Researcher: The target is a rhodanese-like domain-containing protein from Candidatus Onthousia: MEIDYEEIKYLNNPNIIDIREHYLYERGHLKGSINIPLRVLRTMPDKYLSFDKIYYLICETGFNSKRLSTILNNKGYHTYSIKSGYEK

The starting design is a 65-residue minibinder: MVEAEVKIPNDKYRVVSFKWKADGEEKESQFVTKASSESKIREALESQLRRLRINQPYTITFPKN

Modelled complex:
């Protein structure tokens, strides 16, 4: 599932996960987001995610977050990919 | 019982907040939808509950004009 960041601005403290590498996260990221790199979240989703919460995934351009969101949702998690990523 | 409330921050978006009890805990969540009719908003909530595996009946409160 995909969503614009404009839409999620109306949510109170949404669970935003930045799946970029740490160095990119440190250079600039969405306020309130946490960093869990793509490979970590893909391989160990049960360590970080709950089935009863909604998560919003962001990457650099939207490509990797869309792919990971599809994989995670097929495992029963509830995720959205933020369109266009951090760097449009 | 799932208790949902709809807010309308602008002409484009609706925010649906909902609370429910599971395993002795009160839980809450929220989502945004572009659906504007009551029936479409109900469909959106039902879809969200199904994805979250919440198998409880719900009530939904819409704001007055």
């Amino acid at each position: 599932m995909e969503i614009d960041y404009e839409e999620i601005k109306y949510l109170n403290n949404p669970n935003i996960i930045d799946i970029r590498e740490h160095y990119l996260y440190e250079r600039g990221h969405l306020k309130g987001s946490i960093n869990i790199p793509l490979r970590v979240l893909r391989t160990m989703p049960d360590k970080y995610l709950s089935f009863d919460k909604i998560y919003y995934l962001i990457c650099e351009t939207g490509f990797n977050s869309k792919r990971l969101s599809t994989i995670l949702n097929n495992k029963g998690y509830h995720t959205y990919s933020i369109k266009s990523g951090y760097e449009k | 019982m799932v208790e949902a409330e709809v807010k309308i921050p602008n002409d484009k978006y609706r925010v649906v907040s909902f609370k429910w009890k599971a395993d002795g805990e009160e839980k809450e969540s929220q989502f945004v939808t572009k659906a504007s009719s009551e029936s479409k908003i109900r469909e959106a909530l039902e879809s969200q509950l199904r994805r979250l595996r919440i198998n409880q009946p719900y009530t939904i409160t819409f704001p007055k004009n």

How does it sit?

Modeller: All structures and outcomes here are computed, not measured. The binder's Pro9, Asn10, Tyr13, Val15, Gln30 and Val32 gather around the target's Glu7, Tyr10, Leu11 and Asn12, where a helix runs into a loop. The binder's helix brings Gln48, Arg51 and Leu52 to the target strand bearing His78 and Tyr80, while binder Lys27 forms a salt bridge with target Asp52.

Researcher: Following R14Y/E28S/Q30N, how does binding compare with the start?

Modeller: It is predicted to be comparable, so the start remains the incumbent. Binder strand positions 14 and 28 make no lasting target contact, before or after. Asn30 keeps glutamine's hydrogen bond to the target's Asn12 backbone and still touches Leu11, but stops packing against Asn12.

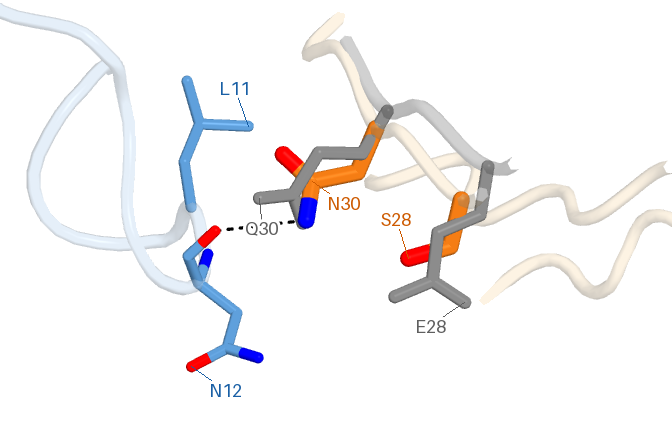
Q30N and E28S are shown with target Leu11 and Asn12, with old side chains gray, new ones orange and target residues blue. Only one of the repeated predictions is pictured each time, with dashes for its possible hydrogen bonds; only those that persist from model to model count as bonds in the text.

Researcher: Q30N alone and the incumbent bind about equally. True or false?

Modeller: False; the variant is predicted to bind better and becomes the incumbent. Its contacts shift as in the previous round, so perhaps the shorter amide makes the same backbone bond with less flexibility to lose. The other two changes together apparently cancelled that benefit.

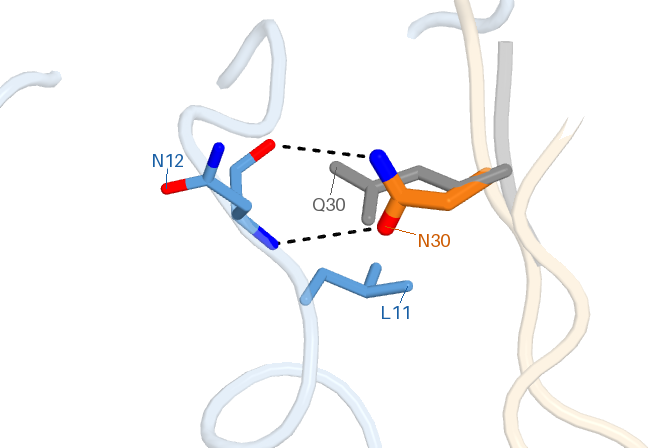
Q30N is shown with target Leu11 and Asn12.

Researcher: Would Q48Y/L52I/R53S mature affinity?

Modeller: No, it erodes predicted affinity severely. In the incumbent, Gln48 hydrogen-bonds to target His78 and Tyr80, Leu52 nestles against Asp52, Lys53, Ile54 and His78, and Arg53 leans on Phe51. The variant cannot be placed reliably, and no single change can be blamed.

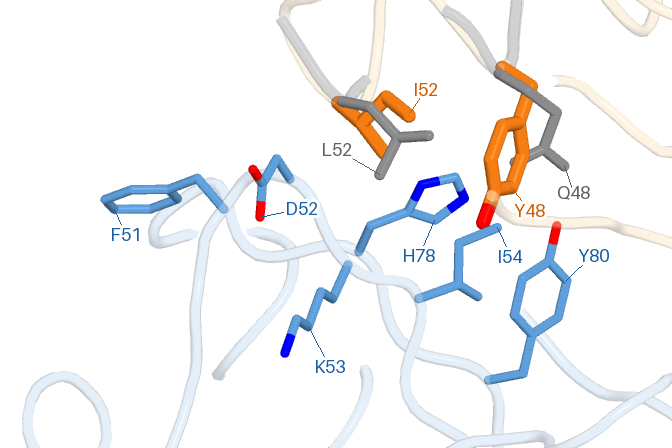
L52I and Q48Y are overlaid on the earlier pose, with target Ile54, His78 and Tyr80.

Researcher: Is binding worse or better with F31L?

Modeller: Far worse in the prediction, with no dependable bound arrangement. Binder Phe31 only grazes target Leu11 and Tyr56, so contacts hardly explain this. Its ring may support the binder's own fold.

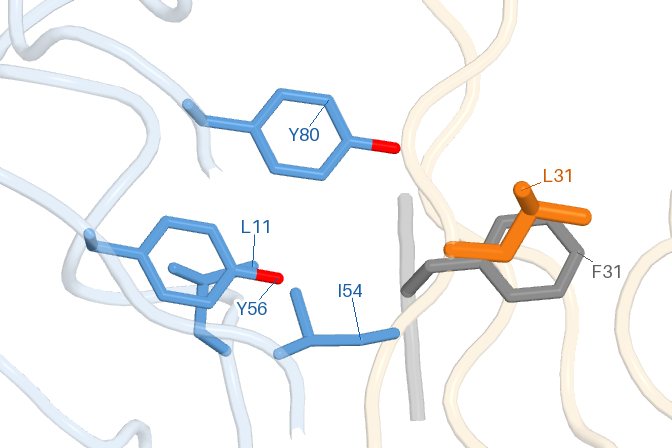
F31L is shown with target Leu11, Ile54, Tyr56 and Tyr80.

Researcher: What does V15N do to affinity?

Modeller: It raises predicted affinity and is kept. Valine on this binder strand rests against target Tyr10, whereas asparagine hydrogen-bonds to that residue's backbone, which valine's side chain cannot do. Binder Tyr13 gains a bond to target Glu6, Val32 reaches Tyr10, and Asn30 shifts its packing from Leu11 to Asn12.

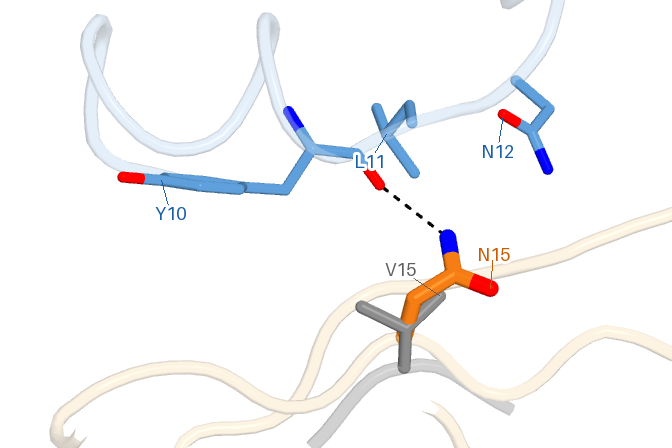
V15N is shown with target Tyr10, Leu11 and Asn12.

Researcher: Is N30R/K34S/Q48T a stronger binder?

Modeller: No, it is predicted to be much weaker, and its placement is uncertain. It replaces three polar partners: Asn30 for the target's Asn12 backbone, Lys34 for Asp4, and Gln48 for His78 and Tyr80. Their separate costs are unknown.

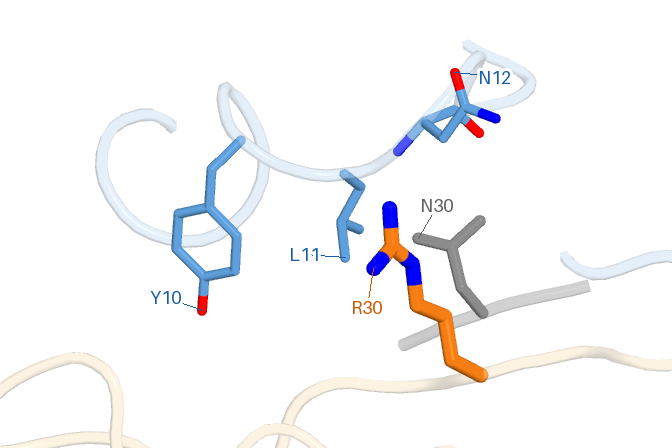
N30R is shown with target Tyr10, Leu11 and Asn12.

Researcher: Following P9A, how does the binder compare with the incumbent?

Modeller: It is predicted to bind better and takes over. Both proline and alanine lie against target Tyr10, so the contacts leave the gain unexplained. Removing proline's backbone constraint might let the binder loop settle more comfortably.

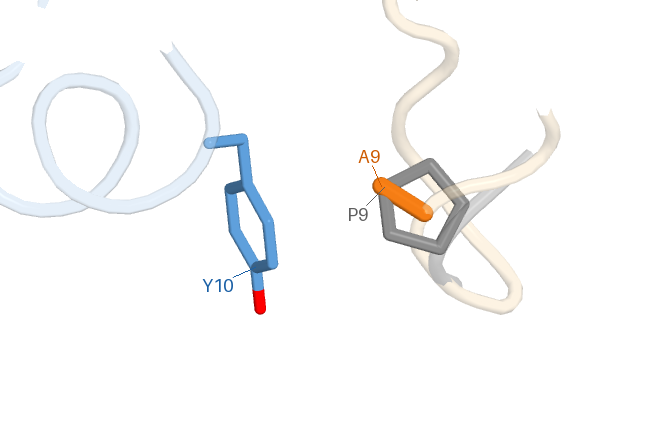
P9A is shown with target Tyr10.

Researcher: A9L/K27L/L52V binds about as well as the incumbent. True or false?

Modeller: False; modelled binding is far worse, with no trustworthy pose. Leucine cannot reproduce binder Lys27's salt bridge to target Asp52. Extra bulk beside target Tyr10, or a shorter reach from binder position 52 toward target Ile54 and His78, could also hurt.

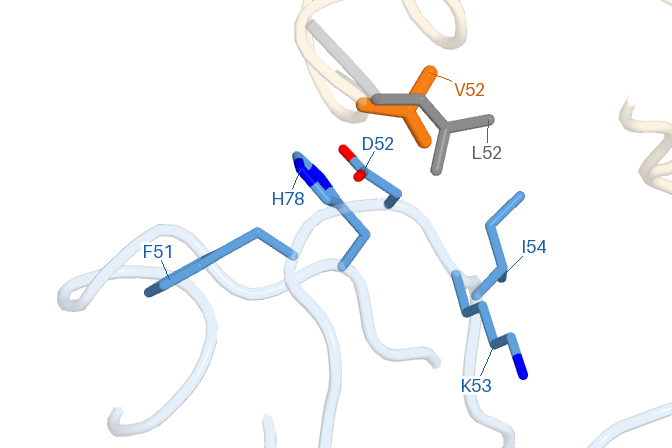
L52V is shown with target Asp52, Lys53, Ile54 and His78.

Researcher: Would W20N/S29F/V32M count as affinity-maturing?

Modeller: No, computed affinity falls sharply and the pose is unresolved. Binder Trp20 and Ser29 merely brush target Asp52 and Ile54, while Val32 fits against Glu7, Tyr10 and Leu11. Methionine may crowd that patch, or the other strand changes may disturb the fold.

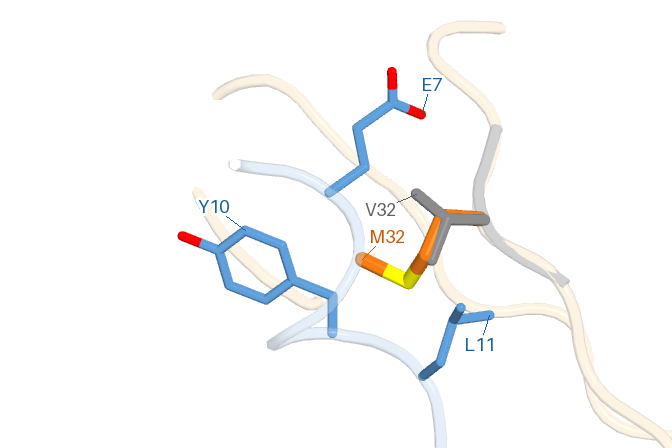
V32M is overlaid on the earlier pose, with target Glu7, Tyr10 and Leu11.

Researcher: Is binding worse or better with N10S/A44V/Q48H?

Modeller: Better, by prediction, and all three carry forward. Binder position 10 trades a hydrogen bond to target Tyr10 for packing. His48 keeps glutamine's bond to target Tyr80 and lies against His78 instead of bonding to it, plausibly suiting a polar ring. Position 44 has no persistent target contact either way. Binder Arg51 also moves its hydrogen bond from target Tyr80 to the Tyr77 backbone. No change earns individual credit.

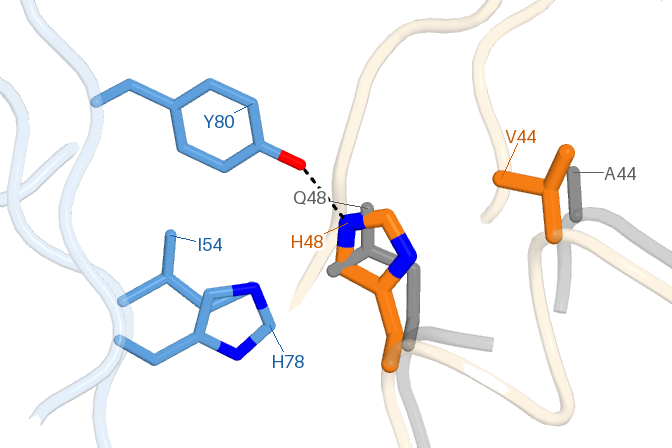
Q48H and A44V are shown with target Ile54, His78 and Tyr80.

Researcher: What does N30F/R51N/L52D do to affinity?

Modeller: It greatly reduces predicted affinity, leaving no reliable pose. Phenylalanine cannot make Asn30's bond to the target backbone, asparagine lacks Arg51's reach, and aspartate puts negative charge where leucine meets target Asp52 and Ile54. Any of these could contribute.

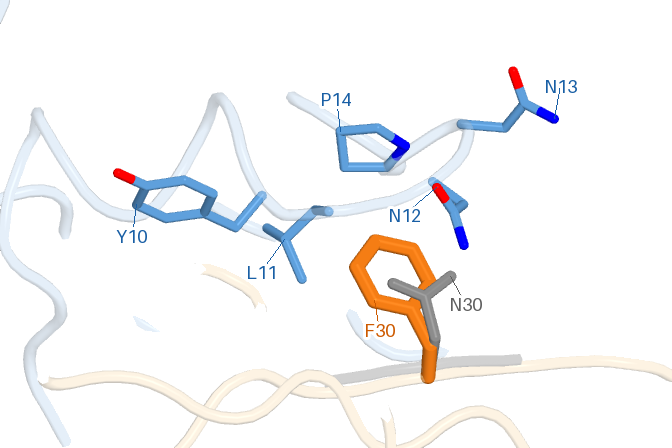
N30F is overlaid on the earlier pose, with target Tyr10 through Pro14.

Researcher: Is N15V a stronger binder?

Modeller: No, it is predicted to be far weaker. Valine again touches target Tyr10 without the backbone bond. Binder Ser10 and Val32 lose contact with Tyr10, and Lys34 loses its salt bridge to target Asp4. With the V15N round, this suggests that Asn15 positions the surrounding interface.

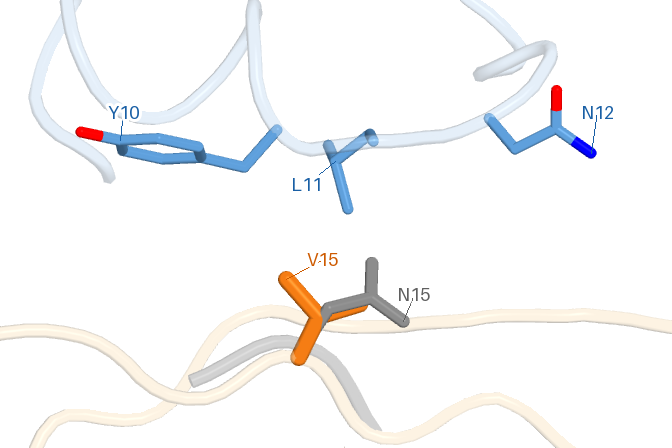
N15V is shown with target Tyr10, Leu11 and Asn12.

Researcher: Following V32L, how does binding compare with the incumbent's?

Modeller: It is predicted to be worse. Leucine keeps valine's contacts and adds target Ile3, but binder Tyr13 loses its bond to Glu6 and its packing against Glu6 and Tyr10. The larger side chain seems to gain contact at a neighbour's expense.

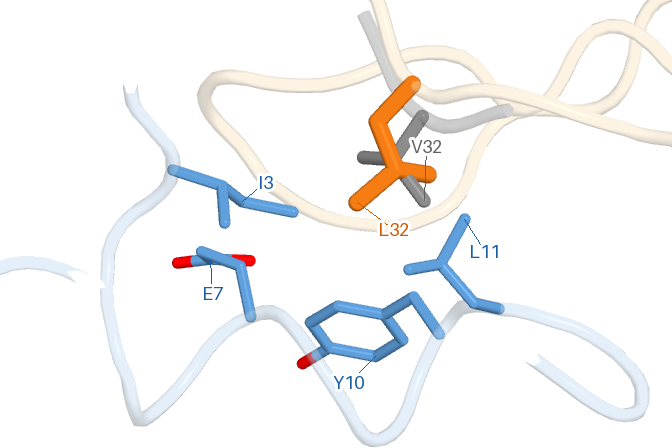
V32L is shown with target Ile3, Glu7, Tyr10 and Leu11.

Researcher: Y13N/F31M/V32I and the incumbent bind about equally. True or false?

Modeller: False; expected binding is far worse, with no credible placement. The binder loses Tyr13's ring against the target helix and Phe31's possible structural support, and position 32 grows beside target Leu11. This round cannot separate those effects.

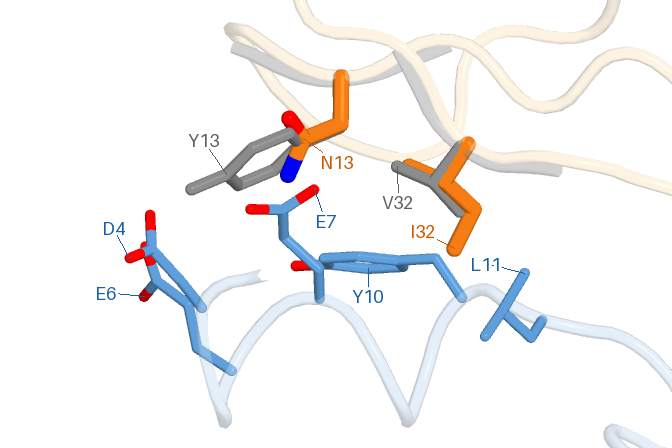
V32I and Y13N are overlaid on the earlier pose, with target Glu6, Glu7, Tyr10 and Leu11.

Researcher: Would R51N mature affinity?

Modeller: No, it erodes predicted affinity. Asparagine on the binder helix still touches target His78, but arginine's hydrogen bond to the Tyr77 backbone disappears, probably because the shorter side chain cannot span the gap.

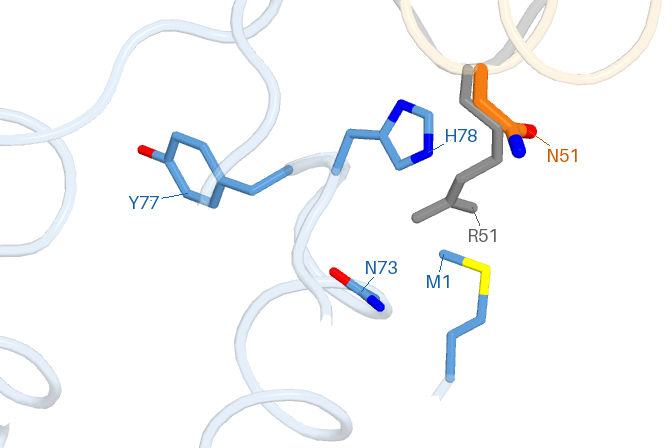
R51N is shown with target Tyr77 and His78.

Researcher: Is binding worse or better with Y13K?

Modeller: Far worse as modelled, with no settled pose. Binder Tyr13 hydrogen-bonds to target Glu6 and lies across Glu6, Glu7 and Tyr10. Lysine might seem suited to two glutamates, but charge apparently cannot replace the broad ring and its hydroxyl.

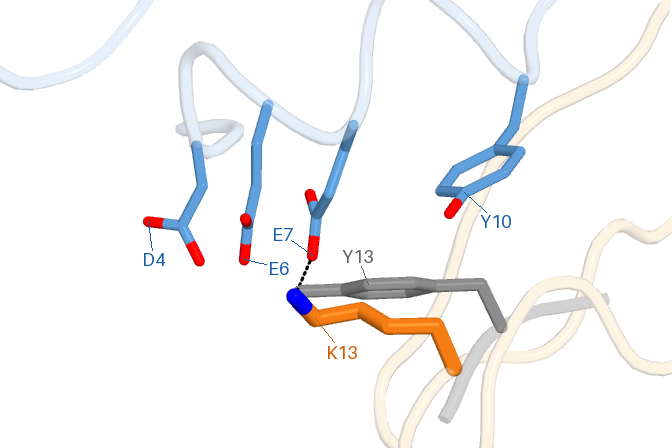
Y13K is shown with target Asp4, Glu6, Glu7 and Tyr10.

Researcher: What does R51H do to affinity?

Modeller: It reduces predicted affinity. Like asparagine, histidine keeps contact with target His78 but misses the Tyr77 backbone, again suggesting that this position benefits from a long hydrogen-bond donor.

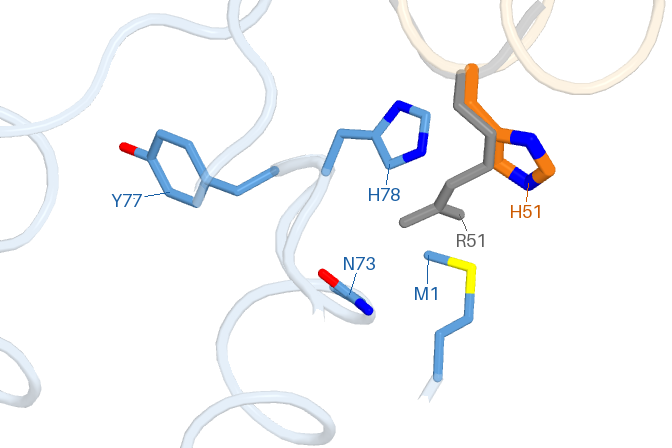
R51H is shown with target Tyr77 and His78.

Researcher: Is K34R a stronger binder?

Modeller: No, it is predicted to bind about as well, so the incumbent stays. The binder loop loses its salt bridge to target Asp4, and Val32 loses contact with Glu7. Binder Arg51 exchanges its Tyr77 bond for one to His78 and touches target Met1, which may compensate.

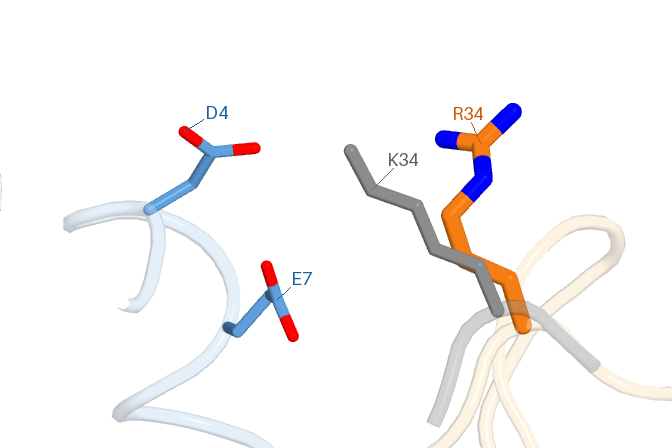
K34R is shown with target Asp4 and Glu7.

Researcher: Which design is best overall?

Modeller: The one carrying P9A/N10S/V15N/Q30N/A44V/Q48H, predicted to bind far better than the start, with a confidently modelled interface: MVEAEVKIASDKYRNVSFKWKADGEEKESNFVTKASSESKIREVLESHLRRLRINQPYTITFPKN

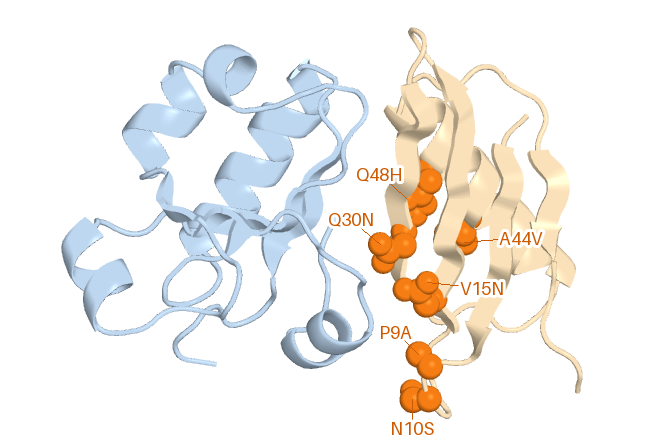
The final complex shows the target in pale blue and the binder in pale orange, with side chains that differ from the start as orange spheres.

Researcher: What does this target want from a binder?

Modeller: The predictions favor short amides at binder positions 15 and 30, bonding to the target backbone at Tyr10 and Asn12. Against the target helix, they favor aromatic Tyr13, compact Val32 and small Ala9. Near target His78, they favor the long reach of Arg51.

Binder His48 offers a polar ring to target Tyr80, Leu52 gives hydrophobic packing against Ile54 and His78, Lys27 pairs with Asp52, and Ser10 touches Tyr10, though the evidence for these comes only from combined changes. Binder Lys34's salt bridge appears dispensable.

The predictions argue against valine at binder position 15, lysine at 13, extra bulk at 32 and shorter side chains at 51. They also favor keeping Phe31, despite how little of the target it meets.